The target is a PKD domain-containing protein from unclassified Nocardioides.

Target sequence: MVLRALQRITLPKPAIVIQPPGGKTLVNFETIFHTDAKPFVRSVRLLGIRVDLEITPMSYTWTHGDGTTQTTSGPGVAFDASLPMTAYVSHEYVDAHVTVKPQVSTAYSARFRVRGGPWRDVSGTVTSEGSSVPLRVVEGKPTLVDGP

Starting binder sequence: MSKKEAEKWLKFEAINSKGETEEIFVPVPKSYTESAIEGRMQKAEYKQLMSRKNLTKEERKKIKEEYEKEEKERKEKEKQ

The two are predicted to dock like this:
């Protein structure tokens, strides 16, 4: 019953963000991904009774576009020079001269309360699939520079 | 002011479908030493060379020997 209320809610589609920006990345080097997802509350009526739903991102499935996937508990982080590479959701592409279409999906869990009562857990999850984004994997010899 | 900004970048050039050169800049985390960056760049070049089709046995051996030499020299510099 409460799962049917969850199905009536339009879930946000996650937007995948890619570093480097600009639709290209280097083969055999880490590409960094992140998305933004936040908890939110929605209200619905079931049989005339108000039900509040707290919808919380729980996991993220990254489809890299090369036949591989990765599942994480967090949304990744934007590039920050102070962070170690272990802080990122990242992937290394191994075939150049292709266009891949990376995409992220968010799985949400829920809690509910009836007429402002105590929060209770909902069994199961619902998934929202983000749109894919084209990413060209290029080959090149990088050089180290002090700035663009 | 900003601790999030990179001090070093990797620049690489690619040729687009129109034949034009495009530059791509990849920021480098501050936790990477110059030696670690160099090692990453050398490994990427090695992988690109070894992925080519129709390599002869001699070409493959040369590519591997050059990579191993570079890696050994890099690691020796780290100890100094």
């Amino acid at each position: 019953m409460v799962l049917r209320a969850l199905q009536r809610i339009t879930l946000p589609k996650p937007a995948i963000v890619i570093q480097p920006p600009g639709g290209k990345t280097l083969v055999n080097f880490e590409t960094i991904f992140h998305t933004d997802a936040k908890p939110f509350v929605r209200s619905v009526r079931l049989l005339g009774i108000r039900v509040d739903l707290e919808i919380t991102p729980m996991s993220y499935t990254w489809t890299h576009g090369d036949g591989t996937t990765q599942t994480t508990s967090g949304p990744g982080v934007a590039f920050d020079a102070s962070l170690p590479m272990t802080a990122y959701v990242s992937h290394e592409y191994v075939d150049a001269h292709v266009t891949v279409k990376p995409q992220v999906s968010t799985a949400y869990s829920a809690r509910f309360r009836v007429r402002g009562g105590p929060w209770r857990d909902v069994s199961g999850t619902v998934t929202s699939e983000g749109s894919s984004v084209p990413l060209r994997v290029v080959e090149g010899k990088p050089t180290l520079v002090d700035g663009p | 002011m900003s601790k999030k900004e990179a001090e070093k970048w990797l620049k690489f050039e690619a040729i687009n479908s129109k034949g034009e050169t495009e530059e791509i800049f990849v920021p480098v985390p501050k936790s990477y030493t110059e030696s670690a960056i160099e090692g990453r760049m050398q490994k990427a070049e090695y992988k690109q060379l070894m992925s080519r089709k129709n390599l002869t046995k001699e070409e493959r051996k040369k590519i591997k020997e050059e990579y191993e030499k570079e890696e050994k020299e890099r690691k020796e510099k780290e100890k100094q």

Nothing here is measured: every structure is computed, and every effect on binding is a judgment of that modelled interface.

The first step makes the binder swaps Phe12Glu/Lys47Asn. Phe12, on the binder's first strand, rests against target Leu26 and Pro142, while Lys47, on its helix, touches target Asn28 and forms a salt bridge with Glu92. The predicted effect on binding is strongly unfavorable, so the starting design remains the parent, the best design so far. The variant has no reliable placement on the target. Putting a charge between nonpolar side chains is probably costly, though losing the salt bridge may also matter.

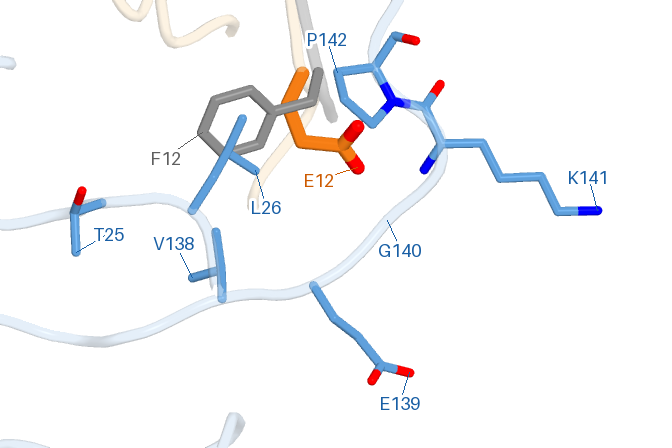
Phe12Glu, with the old side chain in gray, the new one in orange and target residues, including Leu26 and Pro142, in blue. These views use one predicted model apiece and draw its polar contacts as dashes; only those that persist from model to model count as bonds in the text.

Next comes Glu7Asn/Phe12Met. Glu7, in the binder's opening loop, only grazes target Val145 and Asp146, and Phe12 lies on Leu26 and Pro142. According to the prediction, the pair makes the binder much worse at holding the target, and it is dropped. Met12 reaches target Leu26 and Phe29 but leaves Pro142. Asn7 brushes target Phe79 and Ala81, while binder Lys4 and Ala6 lose their hold nearby. A flexible chain may replace a flat ring poorly, but the disturbed loop is another candidate.

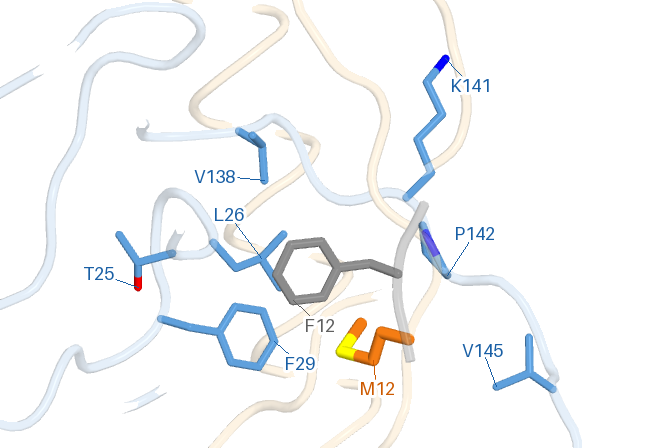
Phe12Met among target Leu26, Phe29 and Pro142.

In Lys4Glu/Phe25Ala, the loop residue Lys4 starts against target Asp80, with a backbone hydrogen bond to Ala81. Phe25, on the second strand, covers target Val145 and Pro148. The swaps sharply weaken predicted binding and are not kept. The binder shifts, Glu4 finds no stable partner, Ala25 just skims target Pro20, and binder Trp9 loses its backbone bond to target Val145. Both charge repulsion from Asp80 and the loss of the ring's nonpolar surface are plausible causes.

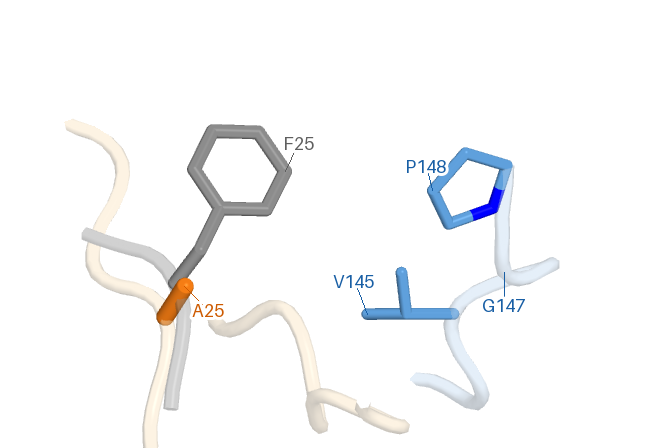
Phe25Ala beside target Val145, Gly147 and Pro148.

Lys4Asp/Ala6Ser stays within the opening loop, where Lys4 meets target Asp80 and Ala81, and Ala6 sits on target Phe79. With the parent as the baseline, the pair lowers predicted affinity and is set aside. Neither new residue keeps a lasting contact. Aspartate is likely unwelcome near another acid, and serine's hydroxyl may suit an aromatic surface less well than alanine's methyl group.

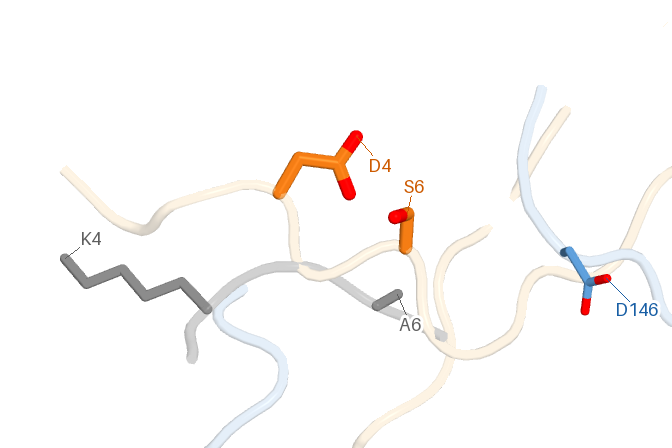
Lys4Asp/Ala6Ser with target Asp146, the old binder overlaid on the new pose.

Glu5Tyr/Ala6Phe puts aromatic rings into the same loop. Glu5 hardly reaches target Ala81, and Ala6 touches Phe79. Set against the parent, the variant is computed to be far worse, and it is discarded. Its position on the target is uncertain, so contacts cannot explain the result. The rings may simply crowd a spot that fits alanine.

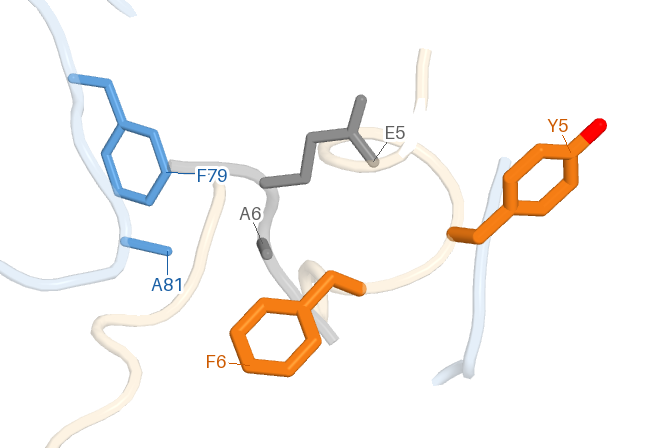
Glu5Tyr/Ala6Phe near target Phe79 and Ala81, the variant overlaid on the earlier design's pose.

Ile37Met/Ala44Ile moves to the helix, where Ile37 leans on target Leu144 and Ala44 lightly touches Asn28. The predicted effect on binding is favorable, and this variant becomes the parent. Met37 spans target Phe29 and Leu144, and Ile44 meets Asn28, Phe29 and Pro142. Binder Arg40 also gains a hydrogen bond to the target's Asn28 backbone and a salt bridge with Glu92, while binder Met41 picks up Leu144. The helix seems to sit more snugly on this nonpolar patch, though neither swap can be credited alone.

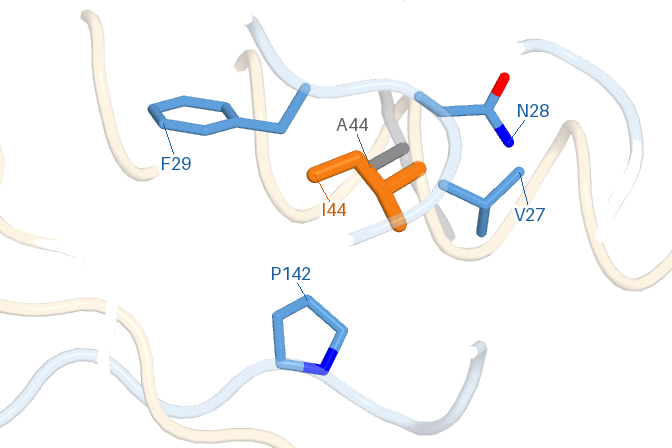
Ala44Ile with target Asn28, Phe29 and Pro142.

Lys4Arg/Met41Val changes the lysine beside target Asp80 and Ala81, along with a helix methionine lying across target Pro142, Thr143 and Leu144. The prediction leaves the binder about as good at holding the target, so the parent stands. Arg4 preserves the old contacts and adds a salt bridge with Asp80, whereas the shorter Val41 reaches only Pro142. A gain and a loss may cancel, or both may be minor.

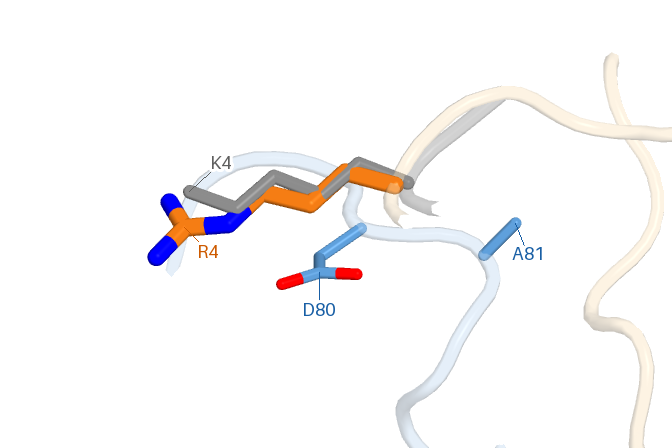
Lys4Arg next to target Asp80 and Ala81.

Glu7Asp/Phe25Asp alters the loop residue that grazes target Val145 and Asp146, and the ring that covers Val145 and Pro148. The pair greatly weakens modelled binding and is not carried forward. No dependable pose emerges. Position 25 is the likelier cause, since a small charged group offers little to valine and proline, but Asp7 cannot be excluded.

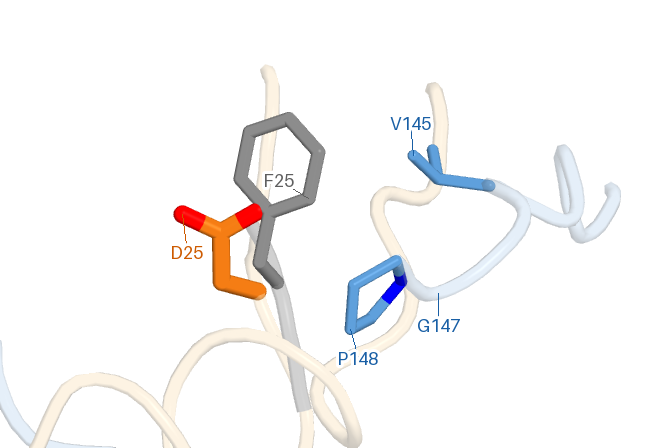
Phe25Asp by target Val145, Gly147 and Pro148.

Trp9Tyr is a single swap on the first strand. Trp9 makes a backbone hydrogen bond with target Val145 and rests on Gly147 and Pro148. Relative to the parent, predicted affinity stays near baseline, and tryptophan is retained. Tyr9 keeps all these contacts, suggesting that a smaller ring suffices. Elsewhere, binder Lys4 releases target Asp80 and Ala81, while binder Glu5 finds Phe79 and binder Arg52 pairs with Glu139.

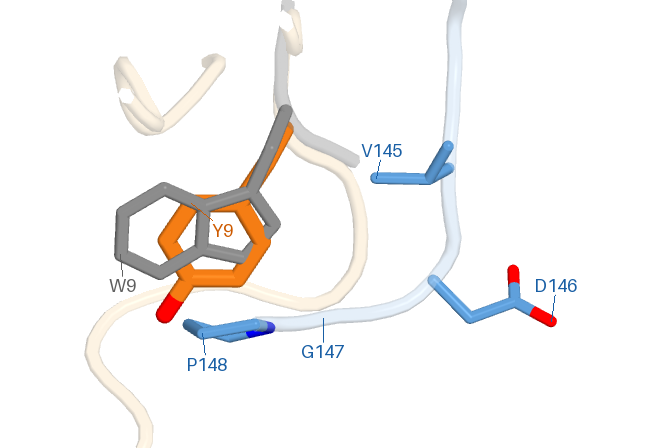
Trp9Tyr along target Val145, Asp146, Gly147 and Pro148.

Phe25Tyr adds a hydroxyl to the ring over target Val145 and Pro148. In the computed comparison, variant and parent are roughly equivalent, so phenylalanine stays. Tyr25 keeps both contacts and also touches target Gly147, while binder Gln48 slips off Val27. The ring probably does the useful work, with the hydroxyl merely tolerated.

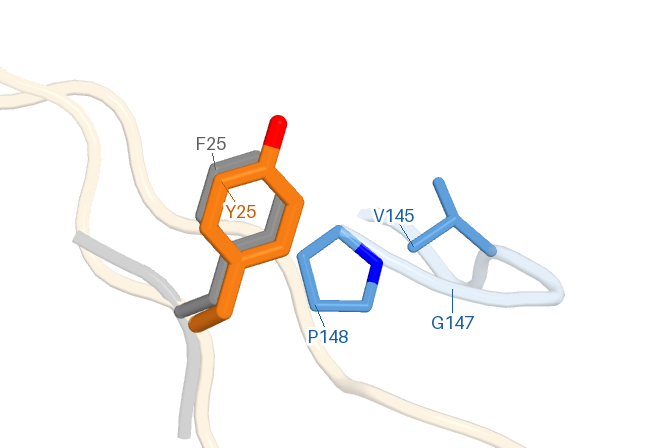
Phe25Tyr against target Val145, Gly147 and Pro148.

Glu45Met replaces a helix residue that, in the current parent, makes only glancing contact with target Lys141. Its predicted effect on binding is favorable, and it joins the parent. Met45 lies against both Lys141 and Pro142. Lysine has a long hydrocarbon stem beneath its charge, and methionine likely gains by covering that stem and the neighboring proline. An opposite charge is not always a lysine's best partner.

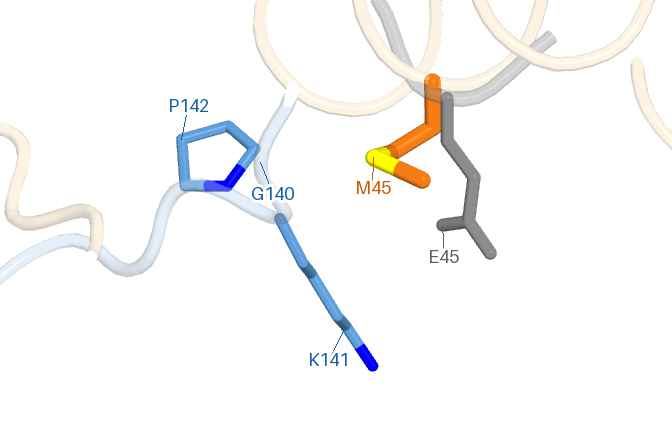
Glu45Met with target Gly140, Lys141 and Pro142.

Met37Lys/Arg40Leu changes neighboring turns of the helix. Met37 touches target Phe29 and Leu144. Arg40 rests on Phe29, bonds to the Asn28 backbone and forms salt bridges with Glu30 and Glu92. The variant is predicted to hold the target far less well and is rejected. The binder changes position, Lys37 has no consistent contact, and Leu40 keeps only Phe29. The opening loop also loses target Phe79 and Asp80. A charge at the nonpolar site of residue 37 is a plausible cause, although arginine's polar bonds vanish at the same time.

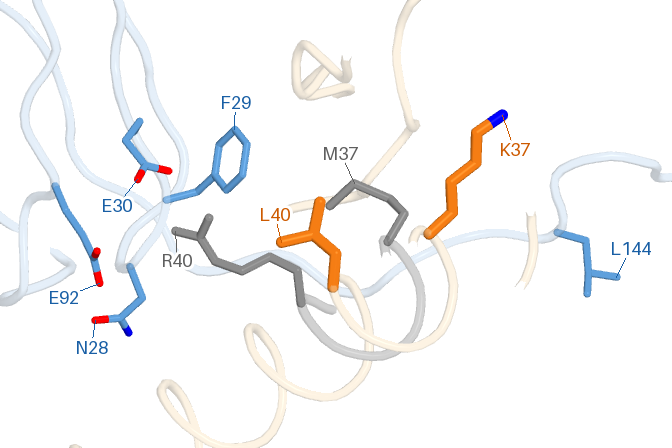
Met37Lys/Arg40Leu amid target Asn28, Phe29, Glu30, Glu92 and Leu144.

Phe12Trp/Met45Phe introduces bulkier side chains. In this parent, Phe12 contacts target Thr25, Leu26 and Val138, and Met45 contacts Lys141 and Pro142. The pair weakens predicted binding, leaving the parent unchanged. Trp12 trades Thr25 for Gly140, and Phe45 keeps Lys141 but misses Pro142. Shape may matter here as much as hydrophobicity, though either swap could be responsible.

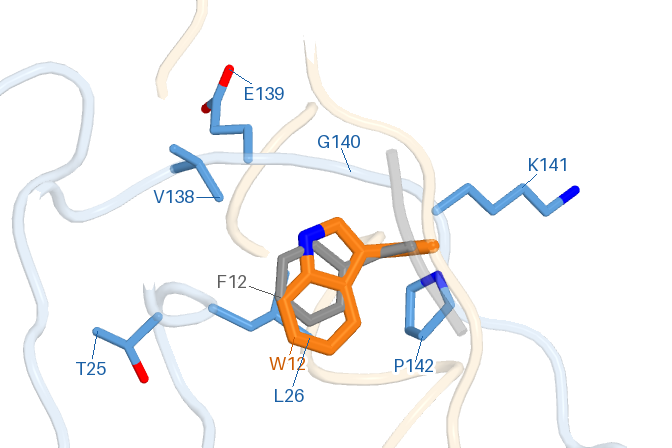
Phe12Trp among target Thr25, Leu26, Val138 and Gly140.

Met37Ile/Arg40Trp restores the original residue at 37, where methionine touches target Phe29 and Leu144, and replaces the arginine that engages Asn28, Phe29, Glu30 and Glu92. Predicted affinity remains about level with the parent's, and neither swap is adopted. Ile37 touches only Leu144, and Trp40 only Phe29. Arginine's salt bridges therefore appear dispensable, perhaps because a broad ring on Phe29 compensates.

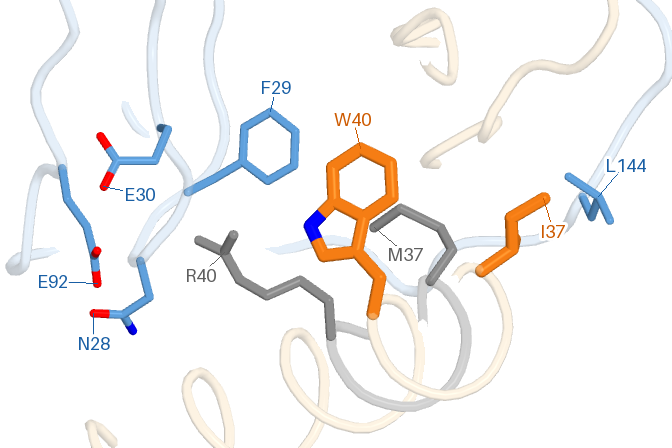
Met37Ile/Arg40Trp with target Asn28, Phe29, Glu30, Glu92 and Leu144.

Phe25Leu/Lys47Glu changes the ring now resting on target Val145, Gly147 and Pro148, and the lysine that touches Asn28 and pairs with Glu92. The computed comparison goes against the variant, so the parent is kept. Leu25 only brushes target Pro20, Val145 and Pro148. Glu47 still touches Asn28 but puts a negative charge close to Glu92. Thinner packing and repulsion could each contribute.

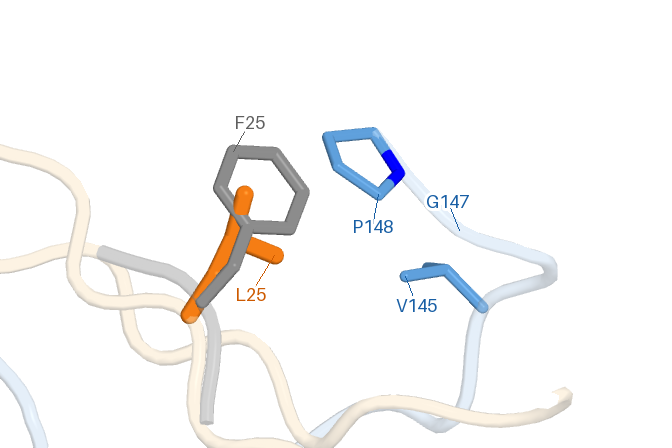
Phe25Leu near target Val145, Gly147 and Pro148.

Phe25Val/Lys47Glu starts from those same contacts, with Phe25 on the target's tail and Lys47 at Asn28 and Glu92. The predicted effect is unfavorable, and the swaps are dropped. Val25 reaches only Pro148, and Glu47 touches Asn28 without the salt bridge. Because this step and the previous one share Lys47Glu, they cannot separate the cost of losing the ring from that of reversing the charge.

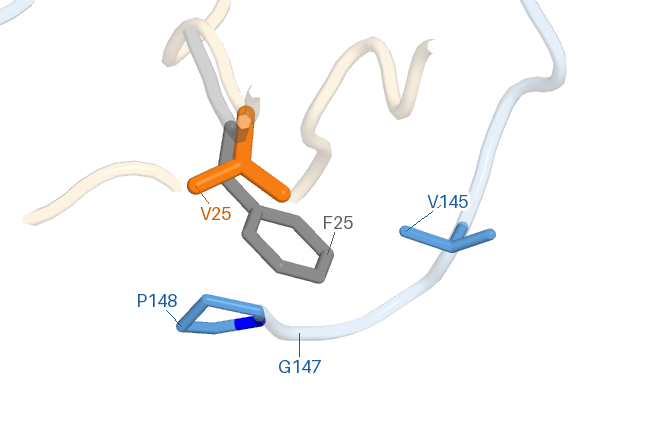
Phe25Val beside target Val145, Gly147 and Pro148.

Arg40Trp/Ile44Ala acts on the helix face over target Phe29. Arg40 also engages Asn28, Glu30 and Glu92, while Ile44 also touches Leu26, Asn28 and Pro142. According to the prediction, the binder now holds the target better, and this variant becomes the parent. Trp40 and Ala44 each contact only Phe29. Binder Phe12 exchanges target Thr25 and Val138 for Phe29, Gly140 and Pro142. A small residue at 44 may leave room for the rings to settle around Phe29. Trp40 brought no net gain alongside Ile37 and Ile44, so any benefit seems to depend on its neighbors.

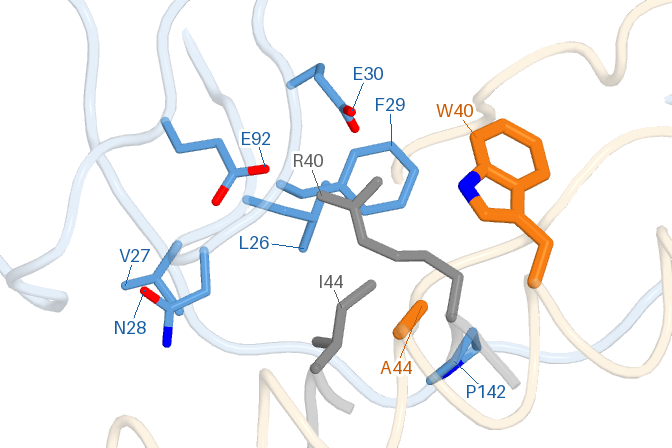
Arg40Trp/Ile44Ala around target Leu26, Asn28, Phe29 and Pro142.

Phe25Ala/Met45Gln removes the ring on target Val145 and Pro148 and puts an amide where methionine meets Lys141 and Pro142. The pair severely weakens predicted binding and is not kept. The variant cannot be placed on the target with confidence. Stripping nonpolar contact from two sites at once is the likely reason, in line with the earlier result involving Phe25Ala.

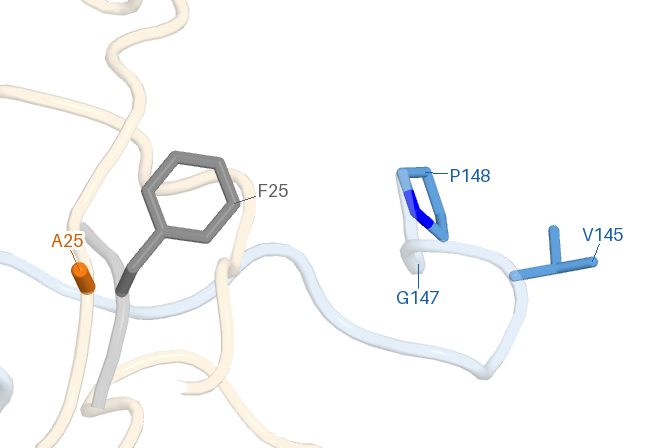
Phe25Ala with target Val145, Gly147 and Pro148.

The best design overall is the one produced by the Arg40Trp/Ile44Ala step. It differs from the start by Ile37Met/Arg40Trp/Glu45Met, with position 44 back at alanine. It is predicted to bind far better than the starting design, and its interface is modelled with confidence.

Final binder sequence: MSKKEAEKWLKFEAINSKGETEEIFVPVPKSYTESAMEGWMQKAMYKQLMSRKNLTKEERKKIKEEYEKEEKERKEKEKQ

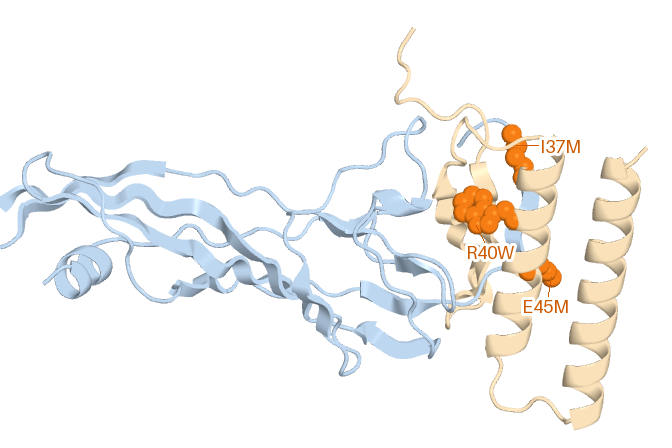
The whole final complex, with the target in pale blue, the binder in pale orange and the side chains that differ from the start as orange spheres.

For this target, the predictions favor a binder that pairs a strand with the target's backbone and covers the nonpolar surface beside it. Binder residues 9, 11 and 13 make backbone hydrogen bonds with target Val145, Thr143 and Lys141. Phenylalanine at binder position 12 sits among target Leu26, Phe29 and Pro142, and no variant replacing it fared as well, though each carried a second swap. At binder positions 9 and 25, an aromatic ring suits the target's tail from Val145 to Pro148, and tyrosine serves about equally well at either.

On the helix, the predictions favor Met37 over target Leu144, Trp40 combined with a small Ala44 over Phe29, and Met45 against Lys141 and Pro142, the only gain traced to a single swap. They also support keeping a positive residue at binder position 4 near target Asp80, alanine at 6 on Phe79, and lysine at 47 near Glu92. The changes to avoid, all inferred from paired swaps, are charges at 12, 25 or 37, smaller nonaromatic residues at 25, acids at 4 or 47, and bulky rings at 5 and 6.